# Shaping a nanobody against PqqD

The nanobody covers a surface of PqqD, the peptide chaperone of pyrroloquinoline quinone biosynthesis, where an exposed strand runs beside a hydrophobic patch between helices. A loop and two glutamates border the patch.

Target sequence: MTWRPVLARTVALRHDRVRDTDLLLLPERVVVLHGRAGGVLRLCDGSRAVPEIVAVLSAAFPGAPVAAEVPEFLSALRKEGWLR

Starting binder sequence: EVQLLESGGGEVQPGGSLRLSCAASGFTFSKYSMSWYRQAPGKQREWVSTITSGGSTDYAESVKGRFTISRDNAKNTLYLQMSSLRAEDTAVYYCAAKDPFMRISQYDSRPAKEYWGQGTLVTVKP

In silico complex, binder last:
């Protein structure tokens, strides 16, 4: 079956209004999400396969290397156990 | 000091081919996503292609199937193989090293950086 990413249950996505940045809250630390990373993860609600996520983002950002970077980003977070 | 030096530009007939090179120094080349951009006279600079540090590639629709981006991390060199060239491809081509479109870092990490070459002219005769 095609992977439909969603955040692991132990991971939360938050927006830091003071710094105007997105954060990923992990059990032992907090990491900062730069660029469009937060927006990409908001599409990861279990309803979209990775190709669907790429299609949405390619339409929104036609001058960006979406098809190259988004699958690598999601795979890296899956490898870390932050996406399921 | 970071340097990106493009070469390989020149004049070519429609339907012809050119290979652009970009020699990089002053940073850990293998860790960066590398891109080509171009700027035609009187137009805004536009994205052409990207190759990530992991080797994934993406292309603007206008060049898909005609251009191929590649890298040689041992030589710190980025390439763009251009074929089936058209008059519309006439532009100054720029090599760029930029932070990825998306990245994750520790809290309080340094701001994103980007580096650009001076460009190489490609002219496709009408």

Numbering is sequential along each chain and follows no antibody scheme. The binder's CDR3 loop pairs with the target strand at Val32 and His34 and reaches the patch around Phe73. Its CDR2 loop lies along the target from Pro65 to Glu72. All structures and binding effects here are model predictions, so experiments might show otherwise.

## P100L and S109F

Would P100L with S109F change predicted binding relative to the starting design?

Result: Yes, the mutant is predicted to bind far more weakly. Binder Pro100 and Ser109 only graze target Glu69 and His34, respectively, yet the mutant cannot be placed reliably. Those light contacts do not explain the loss.

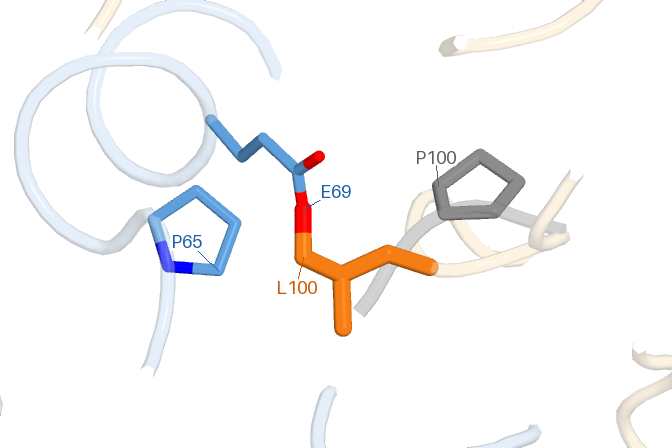
P100L near target Pro65 and Glu69, with the old side chain gray, the new one orange and target residues blue. Dashes in these pictures mark polar contacts in a single prediction; the discussion ignores those that don't recur across predictions.

## F101H and Q106F

Do F101H and Q106F damage predicted binding?

Result: They do, severely. Binder Phe101 rests against target Arg36, Phe61, Ala64 and Val66, while binder Gln106 just brushes target Val32. The mutant has no dependable pose. Polar histidine may suit that surface poorly, but neither substitution is tested alone.

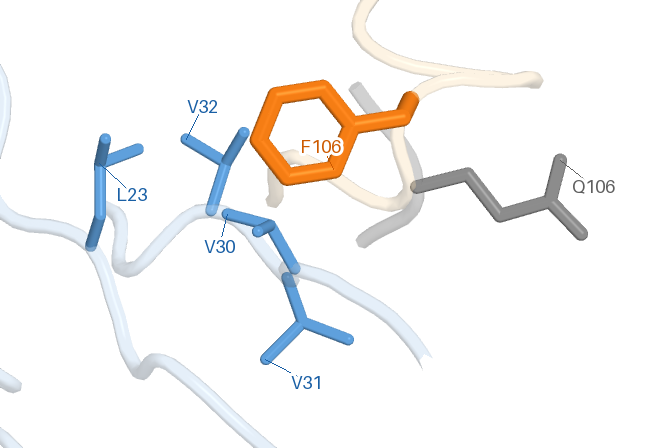
Q106F, overlaid on the earlier design's pose, near target Leu23, Val30, Val31 and Val32.

## M102Q

Does M102Q make this a better binder in the model?

Result: No, a much worse one. Binder Met102 nestles among target Arg36, Ala37, Val40, Glu69, Val70 and Phe73, and with glutamine no convincing complex emerges. Glutamine is similar in length, so the likely problem is a polar amide in a largely hydrophobic pocket.

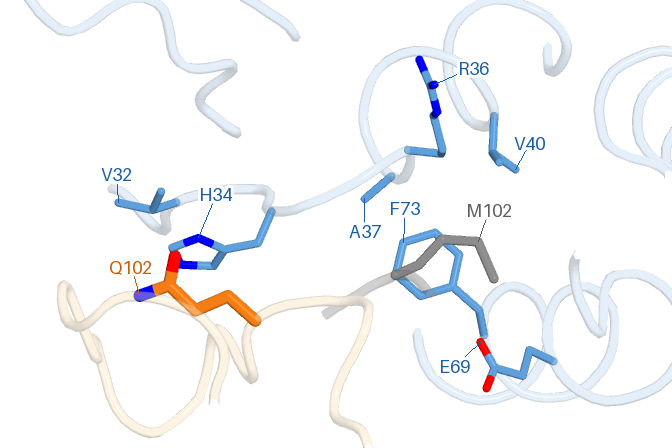
M102Q among target residues including Ala37, Val40 and Phe73.

## T57Y

Is the T57Y mutant predicted to bind more strongly?

Result: Yes, it appears to, and it becomes the running best. In the binder's CDR2, Thr57 skims target Ala68, and tyrosine skims both Ala67 and Ala68. Such faint contacts leave the gain unexplained.

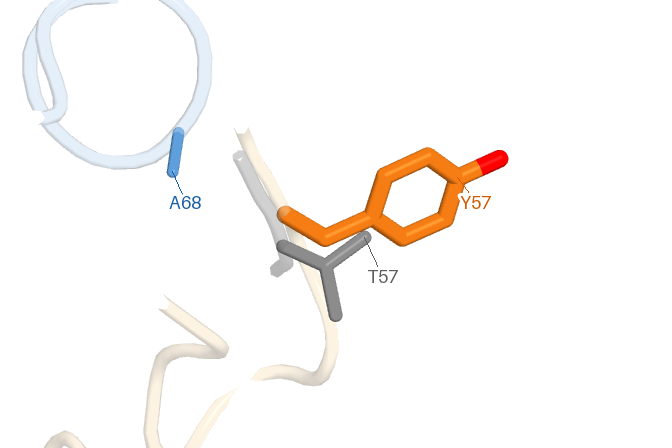
T57Y beside target Ala68.

## D58Y and R103H

Are D58Y and R103H expected to give the target a stronger partner than the running best?

Result: No, a far weaker one. Binder Asp58 hydrogen-bonds to the backbone of target Val66 and Ala67, and binder Arg103 pairs backbone to backbone with target His34. The mutant's placement is uncertain. Either new ring could disturb these close fits.

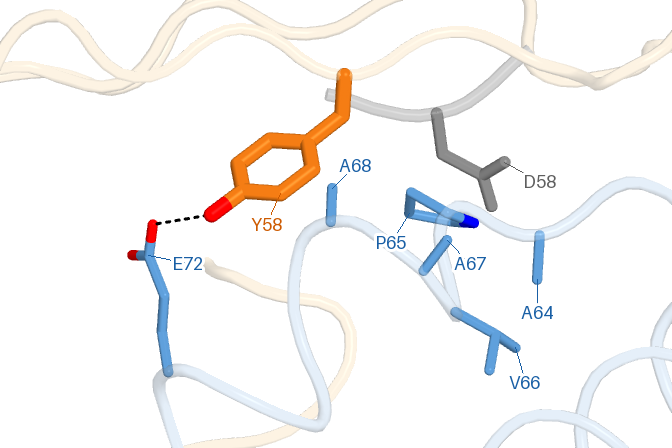
D58Y near target Pro65, Val66, Ala67 and Ala68.

## P100L

Would P100L alone change predicted binding relative to the running best?

Result: Yes, predicted binding is far weaker. Binder Pro100 hardly meets target Glu69, yet leucine leaves no reliable pose, even without S109F. A bulkier hydrophobic side chain may distort this part of CDR3.

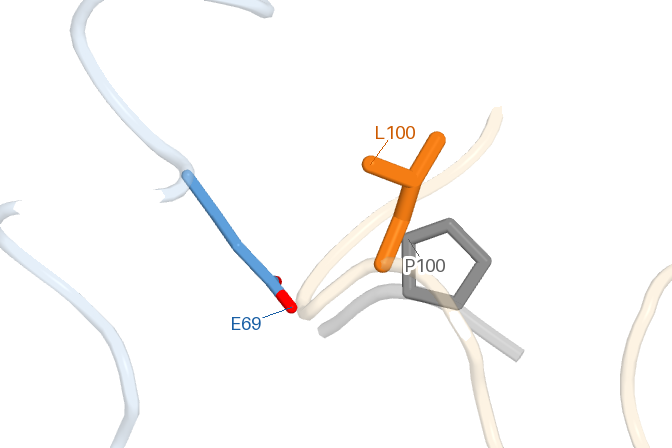
P100L beside target Glu69.

## T50W

Does T50W harm binding in the model?

Result: It does; modelled binding suffers greatly. Binder Thr50 sits against target Pro65, and the mutant finds no settled position. Tryptophan's large ring system probably lacks room against this target loop.

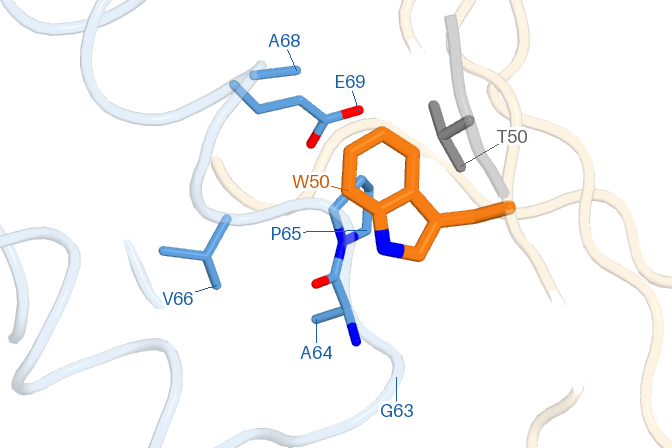
T50W near target Gly63, Ala64, Pro65 and Val66.

## D58M and R103M

Do D58M and R103M make a better predicted binder?

Result: No, a far worse one, with no trustworthy pose. Methionine cannot reproduce binder Asp58's hydrogen bonds to the target backbone, and it removes binder Arg103's charge beside target His34. Either change, or both, may be responsible.

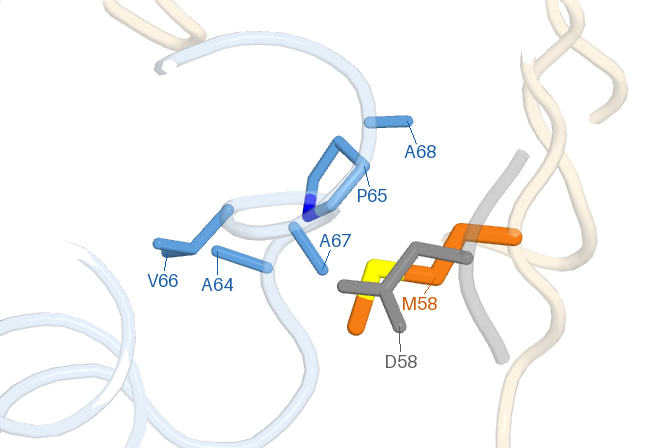
D58M alongside target Ala64 through Ala68.

## M102V

Is the M102V mutant predicted to bind more strongly?

Result: No, it appears comparable, and the running best keeps methionine. Binder Val102 retains contact with target Ala37, Glu69 and Phe73 but gives up Arg36, Val40 and Val70. Its backbone hydrogen-bonds to Glu69, and binder Phe101 picks up target Val70. These adjustments may compensate for a smaller side chain that is still hydrophobic.

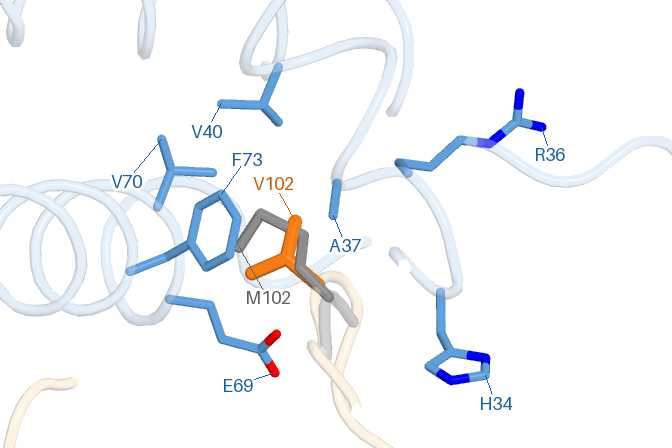
M102V among target residues including Ala37, Val40, Val70 and Phe73.

## G54K

Is G54K expected to give the target a stronger partner than the running best?

Result: Yes, a stronger one, so G54K is carried forward with T57Y. Binder Gly54 scarcely reaches target Glu72, whereas lysine lies against it. The added contact and opposite charges plausibly help, although no salt bridge is modelled.

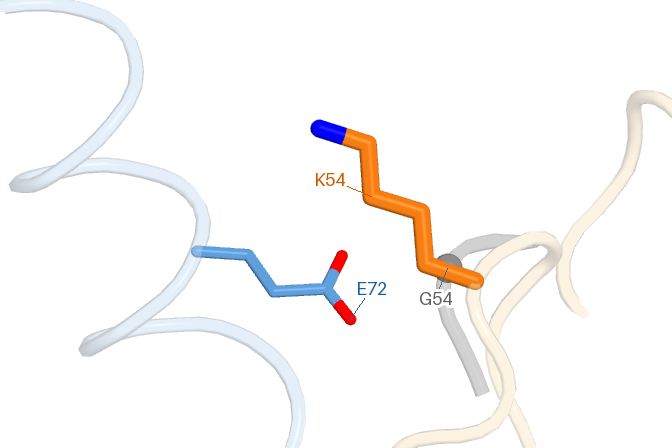
G54K beside target Glu72.

## D58T

Would D58T alter predicted binding relative to the running best?

Result: Yes, it is predicted to weaken greatly. Binder Thr58 still touches target Pro65 and Ala68 but loses aspartate's hydrogen bonds to the backbone of Val66 and Ala67. A carboxylate suits the exposed backbone amides at the start of a helix, which probably explains the cost.

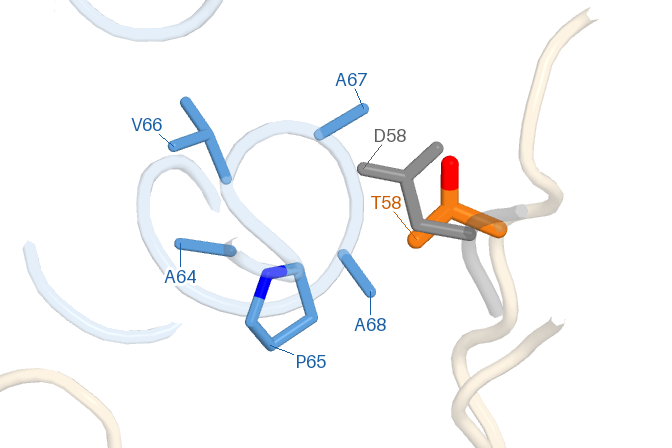
D58T alongside target Ala64 through Ala68.

## P100W

Does P100W damage computed binding?

Result: It does, badly. Binder Trp100 gains contact with target Arg36, Ala64 and Pro65, plus a backbone hydrogen bond to Glu69. However, binder Met102 loses target Arg36 and Val40, and binder Asp99 approaches the like-charged target Glu69. The bulky ring seems to make its contacts at its neighbours' expense.

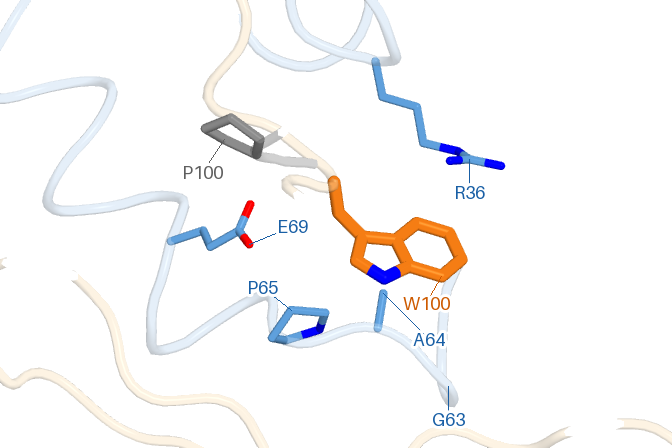
P100W, with the old binder overlaid on the new pose, near target Arg36, Ala64, Pro65 and Glu69.

## P100S and R110S

Do P100S and R110S make this a better binder in the model?

Result: Yes, and both join the running best. Binder Ser100 hydrogen-bonds to target Glu69, which proline only grazed. Binder Ser110 meets target His34, whereas arginine had no steady contact. Binder Phe101 shifts onto target Pro65, Val66 and Glu69, losing Phe61 and its own backbone bond to Glu69. Small polar side chains may let CDR3 settle better, but the credit cannot be divided.

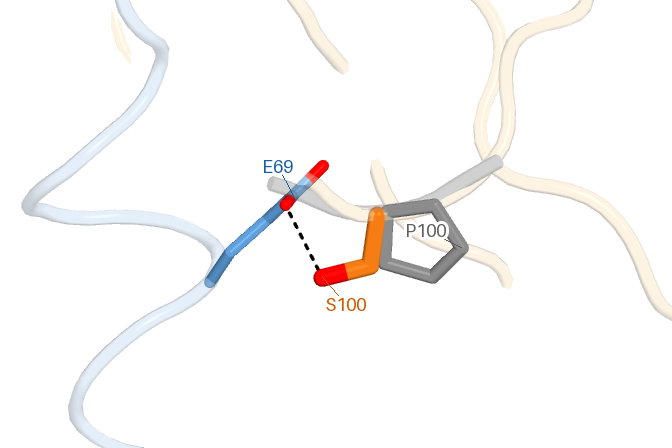
P100S beside target Glu69.

## Q106L

Is the Q106L mutant predicted to bind more strongly?

Result: No, it appears to bind more weakly. Binder residue 106 trades a glancing contact with target Val32 for equally faint ones with Arg29, Val30 and Val31. Binder Phe101 regains its backbone bond to target Glu69, and binder Asp108 rests on target Arg19, so the contacts do not account for the decline.

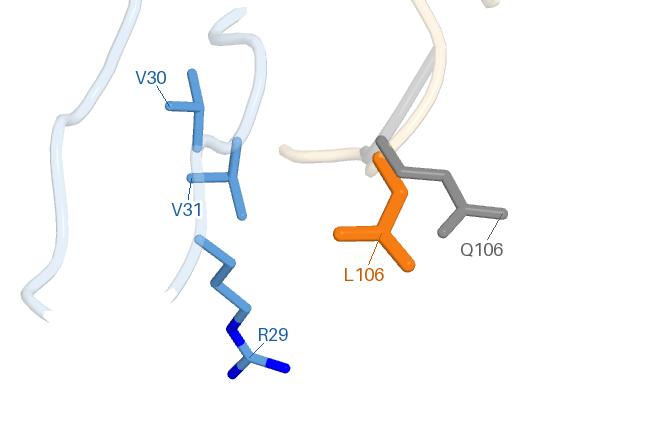
Q106L near target Arg29, Val30 and Val31.

## T52K

Is T52K expected to give the target a stronger partner than the running best?

Result: No, a much weaker one that cannot be positioned with confidence. Binder Thr52 fits against target Ala68 and hydrogen-bonds to Glu72. Lysine offers a complementary charge, but is probably too long to replace that close hydroxyl contact.

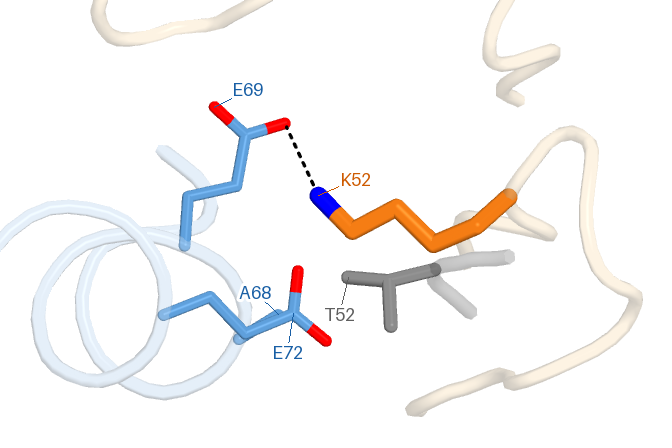
T52K near target Ala68, Glu69 and Glu72.

## D58V and S105G

Would D58V with S105G change predicted binding?

Result: Yes, predicted binding falls sharply. Binder Val58 keeps contact with target Pro65, Ala67 and Ala68 but lacks aspartate's hydrogen bonds. Binder Gly105 keeps its backbone pairing with target Val32 but loses serine's bond to His34. New contacts from binder Tyr107 to target Asp16 and Arg19 apparently do not compensate. The loss at 58 echoes D58T, though either substitution may contribute.

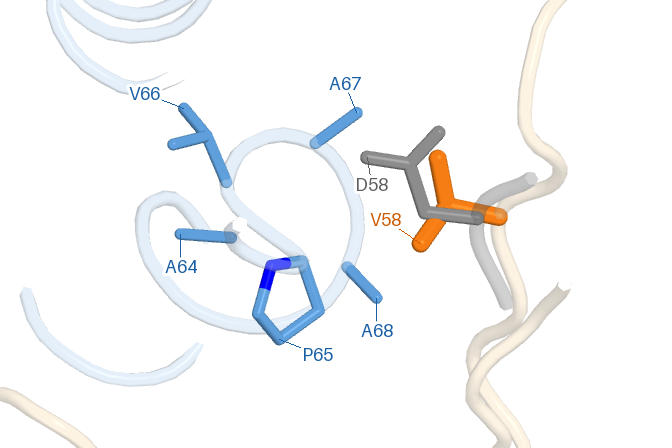
D58V alongside target Ala64 through Ala68.

## R103Q

Does R103Q harm modelled binding?

Result: It does, by a wide margin. Binder Gln103 preserves arginine's backbone pairing and contact with target His34, but binder Tyr107 and Ser110 both lose their hold on that histidine. Arginine may therefore support the shape of CDR3, since its direct contacts do not explain the drop.

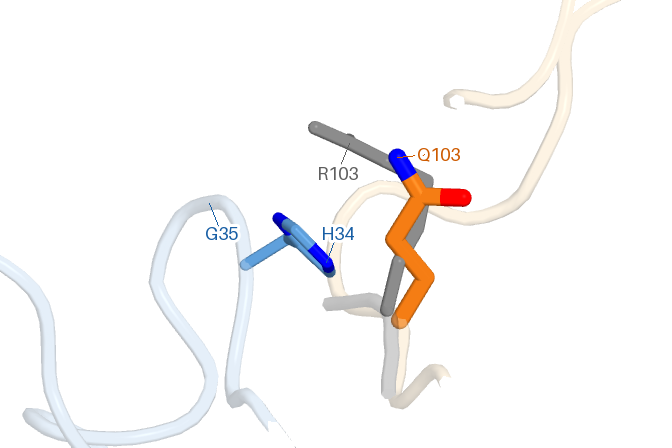
R103Q beside target His34 and Gly35.

## G54K, T57Y, P100S and R110S together

The overall best design carries these four substitutions. It is predicted to bind far better than the start, with a confidently modelled interface.

Final binder sequence: EVQLLESGGGEVQPGGSLRLSCAASGFTFSKYSMSWYRQAPGKQREWVSTITSKGSYDYAESVKGRFTISRDNAKNTLYLQMSSLRAEDTAVYYCAAKDSFMRISQYDSSPAKEYWGQGTLVTVKP

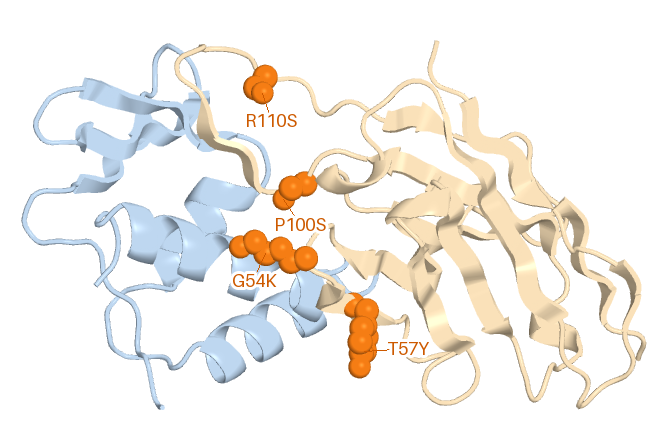
The whole final complex, with the target pale blue, the binder pale orange and side chains that differ from the start as orange spheres.

## What this target wants from a binder

The predictions favor a hydrophobic centre in CDR3. Binder Phe101 and Met102 cover the patch around target Val70 and Phe73, and position 102 tolerates valine but not glutamine. Binder Ile104, never varied, extends this cover to target Leu77 and Trp82. Binder Arg103 and Ser105 pair with the target strand, and arginine is preferred to glutamine at 103.

Around that centre, they favor short polar side chains on the binder: Asp58 for the target backbone at Val66 and Ala67, Thr52 for target Glu72, and Ser100 and Ser110, tested only together, for target Glu69 and His34. Larger residues are favored at lightly contacting CDR2 positions, namely lysine at 54 and tyrosine at 57.

The predictions argue against replacing binder Asp58, placing leucine at 106, or adding bulk at 50, 52 or 100. Extra contact or an opposite charge seems to help only where it leaves the existing fit intact.